Interviewer: The target is a DUF6968 domain-containing protein from Myxococcia, possibly just one domain of it: MKGAIASVEIFVAEAGTTEGQRRRLTLTVTAPDRADDGGGWMCRVALADLHRPTAVTGLDSVSALGAAIAQARAWLDALDAQGATLFRDRKGESRFQLE

The starting antibody Fv is: VH: QVQLPESGPRLVKPSETLSLTCSVSGESINKIFTWWTWIRQHPGKGLEWIGNIDPSGNADYSPSLKTRLTISIDTSKNQFYLRLNSATAADTAVYYCARQLLGITEDDENFRTFDVWGQGTTVTVSS VL: DIVMTQSPLSLPVTPGEPASISCRSSQSLVDPDGNSYLDWYLQKPGQSPQLLIYLVSNRFSGVPDRFSGSGSGTYFTLKISRVEAEDVGVYYCMQSFAESDTFGQGTKVEIK

Here is the predicted structure of the unmutated complex.
Amino acid sequence: MKGAIASVEIFVAEAGTTEGQRRRLTLTVTAPDRADDGGGWMCRVALADLHRPTAVTGLDSVSALGAAIAQARAWLDALDAQGATLFRDRKGESRFQLE
Amino acid sequence: QVQLPESGPRLVKPSETLSLTCSVSGESINKIFTWWTWIRQHPGKGLEWIGNIDPSGNADYSPSLKTRLTISIDTSKNQFYLRLNSATAADTAVYYCARQLLGITEDDENFRTFDVWGQGTTVTVSS
Amino acid sequence: DIVMTQSPLSLPVTPGEPASISCRSSQSLVDPDGNSYLDWYLQKPGQSPQLLIYLVSNRFSGVPDRFSGSGSGTYFTLKISRVEAEDVGVYYCMQSFAESDTFGQGTKVEIK
């Protein structure tokens, strides 16, 4: 995603799947920018290719960035609630947690 | 076997709301890496993607229909829904529900594909 | 939206001979890894669409090897090496690169 200020690859295993079936998802966050017509600030976050770039807003640039991270956390929590396991690497040797 | 029967009224009057239900059978609609999708086909024309919804309730809509369109999901009933407000004759079409999966190749590349389709239901918008 | 343009829109064929359908996108469908997000679907008469090819060239399960896909970027081709009577129907390319998926107009393949 163009304009990204942070990015990480996350490898996801479904509950009950073999160890070789890990999907690579890429979490990206862009720099906050002024919202065009709503006032305040906008930030885009994606978890490609599961979640396309999504705009979140805040009253200031820090709040918009915080909202973007909160959105990312919600997406990862939903995967966890569905029984998925998140890894930092394709082989599943290191668990991934946001924070 | 996963099946996606569509149901709803076959005749809708202009200005009224077109409402359809897709009943997912053979698996839980609460399926990871999945979008539940509406696609339509106007008489004698090609396929048009309308929008989708994931099990968490996050929906995406075609820009051309976005202002009139709502897609919703009820995981307890294993169903997802289409509402298209202010129907016109231009909304006359066969409406399909389809399952879109996020798959991976042997080279670990993601792809999205519509691997299961409903049989389609014809909706006519006419006075 | 990414516009998908198919050619030809109507393709009469003789059984046993090859057929070729092209698809052009208004933007590149290539991701950073070099993959193009382009699928092919077939809708046989009276049936719902069915997947043939995903990611340009991968045949879906059960699809005969007479079907092949190629291309990259903005130009893609579906080929049928030897057309059979069961291959009649409307073929659609589809992109899943952008936020909303879009289909080509369709190519109607029929026996002449």

Where do they meet?

Designer: The heavy chain, HC, covers the target's Val12, Leu50 and Leu79 and reaches Arg23 and Arg24. The light chain, LC, joins it around the target's Asp49 and Arg52. Antibody residues carry HC or LC, target residues have no prefix, and numbering is sequential along each chain. All structures and binding effects here are computed, not measured, and may be mistaken.

Interviewer: What happens with HC Phe33Ile and HC Leu102Ile?

Designer: HC Phe33 rests against Val12, Glu14, Arg23 and Leu50. HC Leu102 touches Asp49 and Leu50, and its backbone hydrogen-bonds to Arg23. The pair is predicted to be severely damaging. No reliable pose emerges, so losing the aromatic ring is only a possible cause.

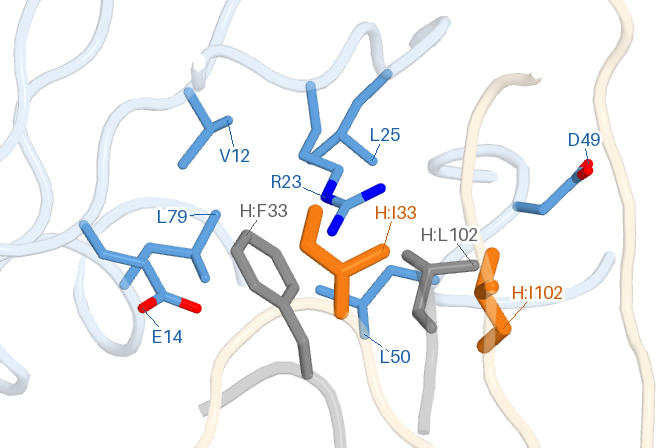
HC Phe33Ile and HC Leu102Ile near Val12, Arg23 and Leu50, with old side chains gray, new ones orange and target residues blue. The close-ups each come from a single predicted structure, whose polar contacts are dashed; a bond that most other predictions lack is treated as absent in the text.

Interviewer: And HC Leu102Ile with HC Asp60Glu?

Designer: HC Asp60 has no steady target contact. This mutant outperforms the start in silico and becomes the baseline. HC Glu60 forms a salt bridge with Arg52, probably thanks to its extra reach, while HC Ile102 keeps the backbone bond. Since isoleucine is acceptable there, suspicion for the earlier loss falls on HC Phe33Ile.

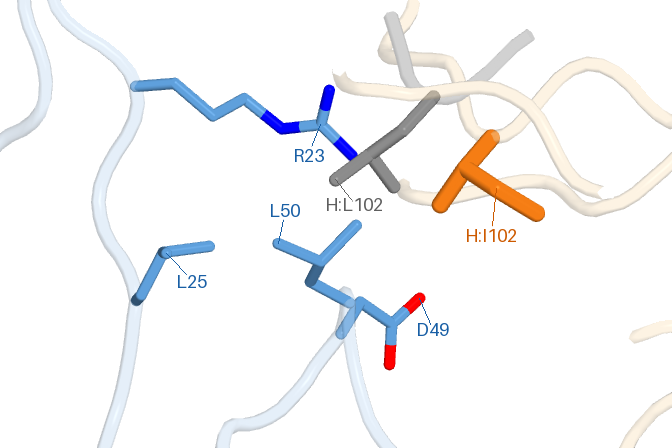
HC Leu102Ile beside Arg23, Leu25, Asp49 and Leu50.

Interviewer: What about HC Asp54Asn with LC Ala98Leu?

Designer: HC Asp54 grazes His51, and the LC Ala98 backbone bonds to Arg52. The mutant is more likely to bind, by the model, so both mutations join the baseline. Their own contacts are unchanged and do not explain the gain, though elsewhere HC Trp35 shifts from Arg52 onto His51.

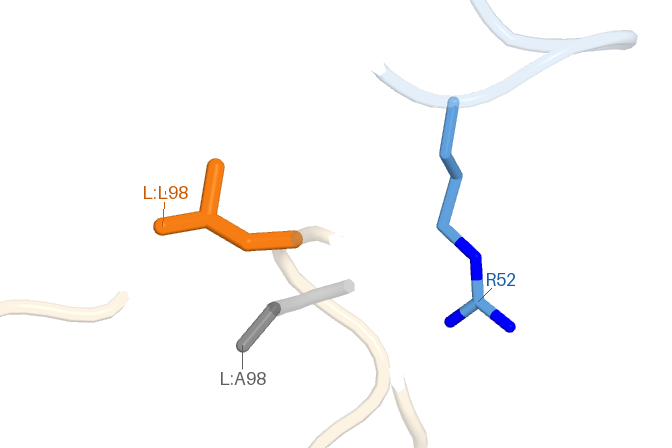
LC Ala98Leu beside Arg52.

Interviewer: How do HC Phe33Tyr and LC Asp101Leu fare?

Designer: HC Phe33 now lies against Glu14, Arg23 and Leu25, and LC Asp101 forms a salt bridge with Arg52. The mutant underperforms badly in silico, and its placement is uncertain. A hydroxyl may suit the partly hydrophobic patch poorly, or the missing charge may matter, or both.

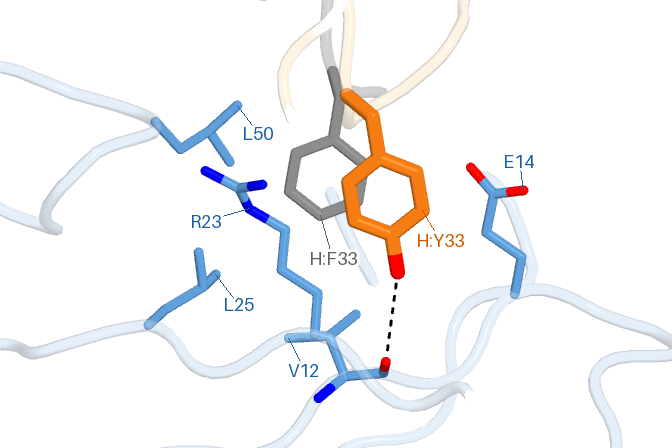
HC Phe33Tyr among Val12, Glu14, Arg23, Leu25 and Leu50.

Interviewer: What of HC Asn110Glu with HC Arg112Asp?

Designer: In the third HC binding loop, HC Asn110 touches Asp49, while HC Arg112 bonds to the Asp49 backbone and leans on Arg52. By the model, binding becomes far less likely, with no dependable pose. Two new carboxylates beside Asp49 plausibly repel it.

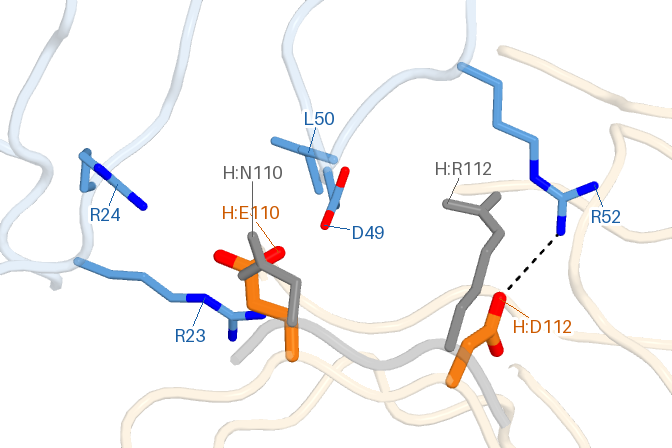
HC Asn110Glu and HC Arg112Asp near Arg24, Asp49 and Arg52.

Interviewer: And HC Trp35Gln with HC Asn52Glu?

Designer: HC Trp35 hydrogen-bonds to the Leu50 backbone and rests on His51; HC Asn52 only brushes Arg52. These mutations are predicted to be highly damaging. HC Gln35 loses both tryptophan interactions. HC Glu52 bridges to Arg52, but HC Glu60 stops doing so, apparently trading one salt bridge for another without making up for the ring.

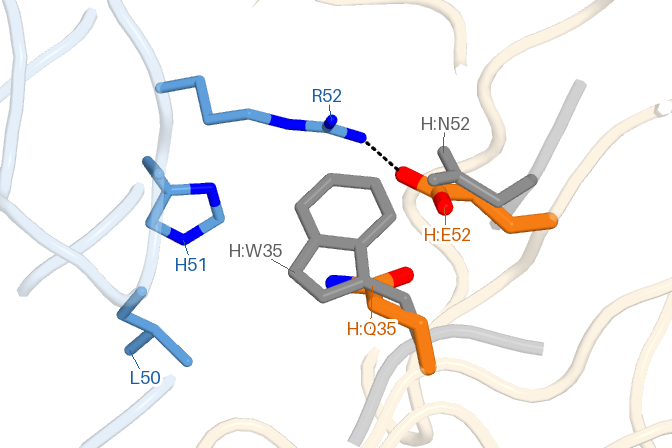
HC Trp35Gln and HC Asn52Glu beside Leu50, His51 and Arg52.

Interviewer: What do HC Ile104Trp and HC Asp108Tyr do?

Designer: HC Ile104 touches Arg23, and HC Asp108 pairs with Arg24. The mutations are predicted to be tolerated, without gain, so the baseline stays. HC Trp104 spreads over Gln21, Arg22, Arg23 and Arg90, and HC Tyr108 meets Arg90. The added surface may offset the lost salt bridge, as may LC Asp33 pairing with Arg24.

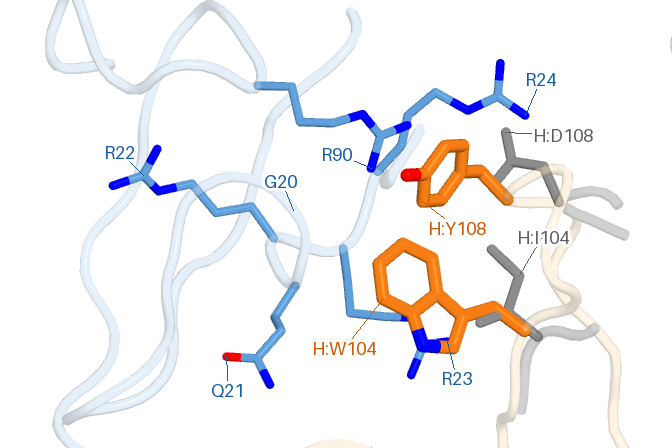
HC Ile104Trp and HC Asp108Tyr near Gln21, Arg22, Arg23, Arg24 and Arg90.

Interviewer: How about HC Ile32Pro with the reversion HC Ile102Leu?

Designer: HC Ile32 nestles against Glu14, Leu79 and Gln82; HC Ile102 contacts Arg23 and Asp49. In silico, this mutant underperforms by a wide margin. HC Leu102 adds contact with Leu50, but HC Pro32 scarcely reaches the target. Proline, compact and restrictive to the backbone, is the likelier culprit.

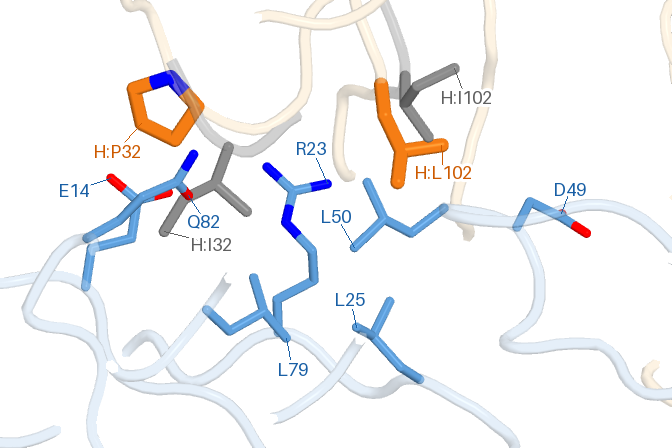
HC Ile32Pro and HC Ile102Leu with Glu14, Arg23, Leu50, Leu79 and Gln82.

Interviewer: And HC Lys31Ala with LC Ser96Ile?

Designer: HC Lys31 skims Gln82, and LC Ser96 skims Arg52. The model finds binding about as likely as before, and neither mutation is kept. HC Ala31 stays peripheral. LC Ile96 gains a backbone bond to Arg52, perhaps balanced by HC packing lost at His51 and Asp49.

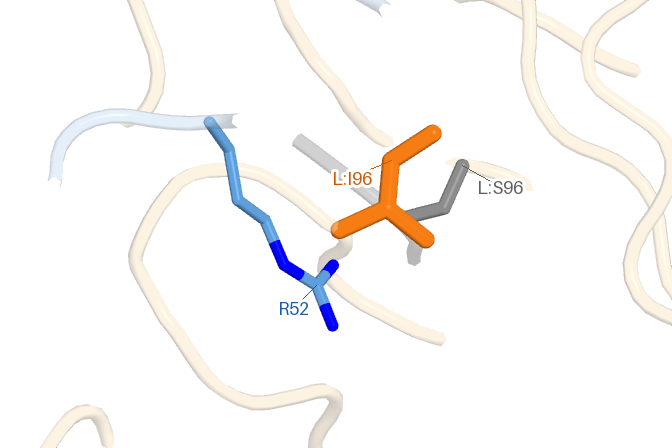
LC Ser96Ile beside Arg52.

Interviewer: What about HC Lys31Leu with LC Leu98Arg?

Designer: HC Lys31 has that same faint contact, and the LC Leu98 backbone bonds to Arg52. The mutant performs about level in silico, leaving the baseline unchanged. HC Leu31 still hardly meets Gln82. LC Arg98 loses the bond and approaches the similarly charged Arg44, but new HC hydrogen bonds to Arg23 and Arg24 may compensate.

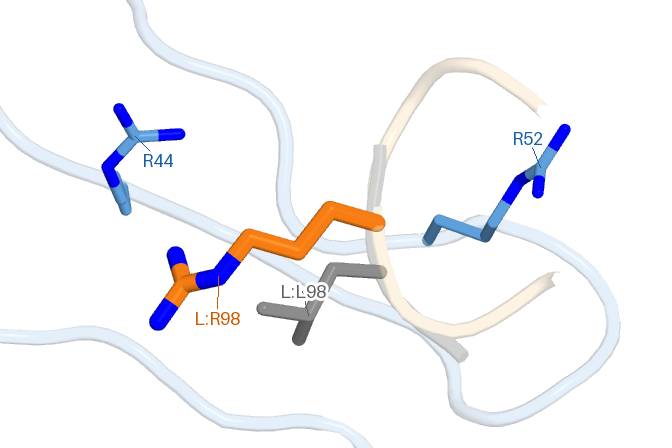
LC Leu98Arg near Arg44 and Arg52.

Interviewer: How do LC Pro32Leu and LC Tyr37Lys compare?

Designer: Both lie in the first LC loop, where LC Pro32 grazes Met1 and LC Tyr37 hydrogen-bonds to Asp49. The pair is predicted to be advantageous and enters the baseline. LC Leu32 settles against Met1, Thr28 and Thr30, while LC Lys37 forms a salt bridge with Asp49. Fuller packing and complementary charge could both contribute; their shares cannot be separated.

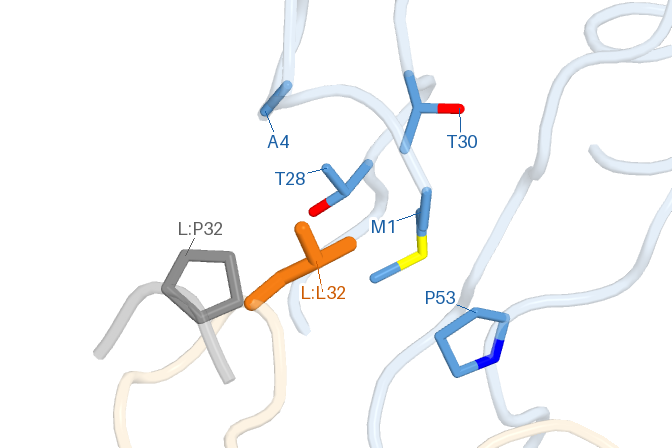
LC Pro32Leu near Met1, Thr28 and Thr30, with the old binder overlaid on the new pose.

Interviewer: What comes of HC Asp108Pro with LC Leu98Met?

Designer: HC Asp108 now bridges Arg24 and Arg90, and its backbone bonds to Arg24. LC Leu98 lies against Arg44 and Pro53 and bonds to Arg52. This mutant is less likely to bind, by the model. HC Pro108 has no stable contact, and LC Met98 keeps the packing without the bond. The lost polar interactions probably account for the decline.

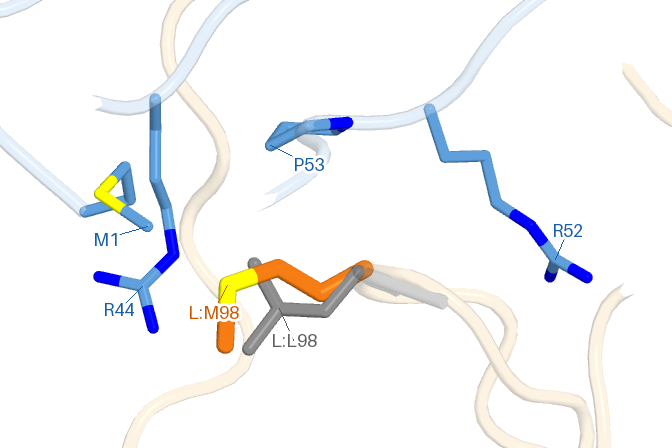
LC Leu98Met among Met1, Arg44, Arg52 and Pro53.

Interviewer: And HC Trp35Met with HC Glu109Asn?

Designer: HC Trp35 still holds Leu50 and His51, whereas HC Glu109 only brushes Arg24. The combination is predicted to be very damaging. Neither replacement makes steady contact. Both mutants lacking the tryptophan fall far behind, suggesting that its broad ring and hydrogen-bond donor matter.

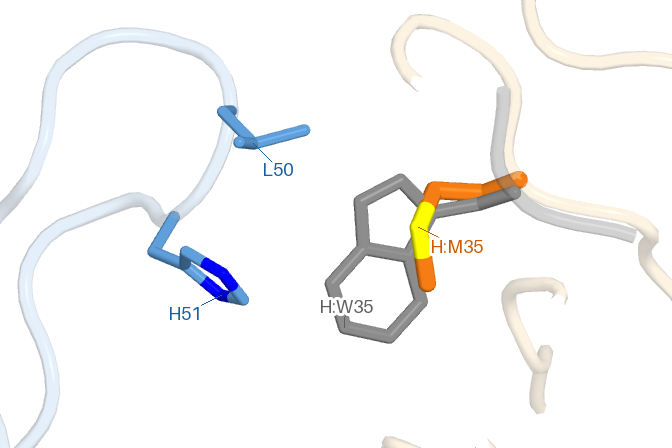
HC Trp35Met beside Leu50 and His51.

Interviewer: What about HC Ile32Thr with LC Leu98Asp?

Designer: HC Ile32 covers Glu14, Leu79 and Gln82, and LC Leu98 covers Arg44 and Pro53. The mutant underperforms in silico. HC Thr32 hydrogen-bonds to Glu14 but leaves Leu79 and Gln82, and LC Asp98 retains only the backbone bond to Arg52. Lost packing may be responsible, along with a broken salt bridge between LC Glu99 and Arg44.

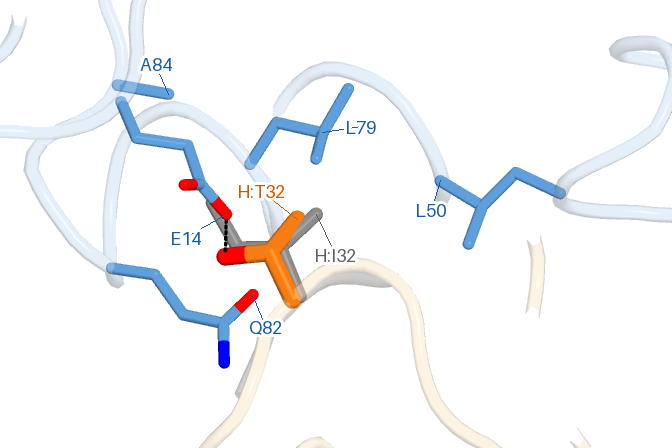
HC Ile32Thr near Glu14, Leu79 and Gln82.

Interviewer: How do HC Asn54Phe and LC Glu99Leu do?

Designer: HC Asn54 grazes His51. LC Glu99 pairs with Arg44, touches Thr54 and bonds to the Ala55 backbone. The model makes this mutant much less likely to bind. HC Phe54 finds Leu50 and LC Leu99 finds Arg52, but the glutamate's interactions vanish, as do HC hydrogen bonds to Arg23, Arg24 and Ala48. The new packing seems a poor exchange.

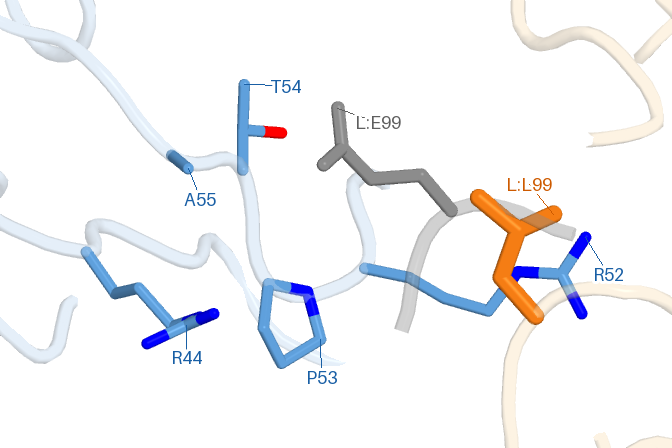
LC Glu99Leu near Arg44, Arg52, Thr54 and Ala55.

Interviewer: And HC Asp108Leu with LC Glu99Ser?

Designer: HC Asp108 engages Arg24 and Arg90, and LC Glu99 engages Arg44. Replacing both is predicted to be damaging. The new residues make only glancing contacts, and neither can form a salt bridge, which likely explains the drop.

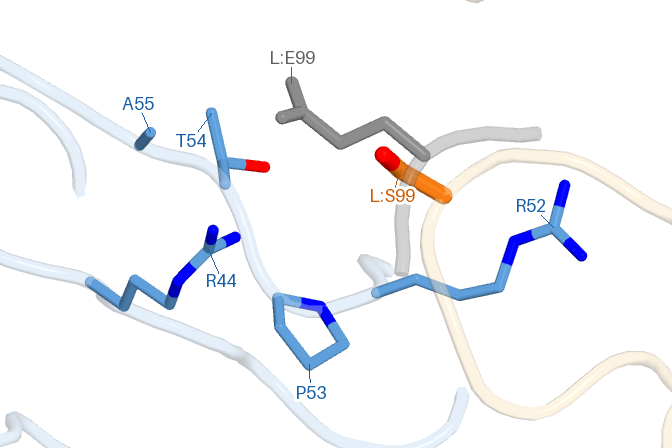
LC Glu99Ser near Arg44, Arg52 and Pro53.

Interviewer: Which design comes out best overall?

Designer: The baseline carrying HC Asp54Asn, HC Asp60Glu, HC Leu102Ile, LC Pro32Leu, LC Tyr37Lys and LC Ala98Leu far outperforms the start in silico, with a confidently modelled interface. Its sequence is: VH: QVQLPESGPRLVKPSETLSLTCSVSGESINKIFTWWTWIRQHPGKGLEWIGNINPSGNAEYSPSLKTRLTISIDTSKNQFYLRLNSATAADTAVYYCARQLIGITEDDENFRTFDVWGQGTTVTVSS VL: DIVMTQSPLSLPVTPGEPASISCRSSQSLVDLDGNSKLDWYLQKPGQSPQLLIYLVSNRFSGVPDRFSGSGSGTYFTLKISRVEAEDVGVYYCMQSFLESDTFGQGTKVEIK

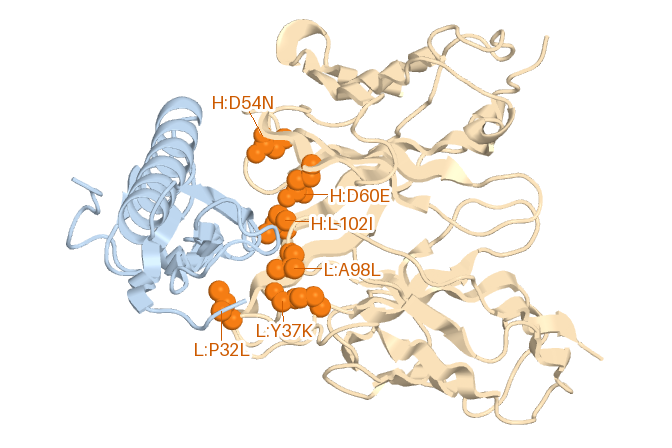
The final complex, with the target pale blue, the binder pale orange and side chains that differ from the start as orange spheres.

Interviewer: What does this target want from a binder?

Designer: The mutations come in pairs, so individual preferences are inferred. The predictions favor a hydrophobic center: HC Ile32 against Leu79, HC Phe33 against Val12 and Leu25, and HC Trp35 at Leu50 and His51. Aliphatic side chains suit HC 102 and LC 32, while LC 98 accepts leucine or arginine.

They also favor matched charges: HC Glu60 and LC Asp101 for Arg52, LC Glu99 for Arg44, and LC Lys37 for Asp49. HC Asp108 suits Arg24 and Arg90, although tyrosine is tolerated there alongside HC Trp104 in an earlier baseline.

They argue against replacing the central aromatics, shrinking HC Ile32, putting acids at both HC 110 and HC 112 beside Asp49, or trading the acids that face arginines for leucine, proline or serine.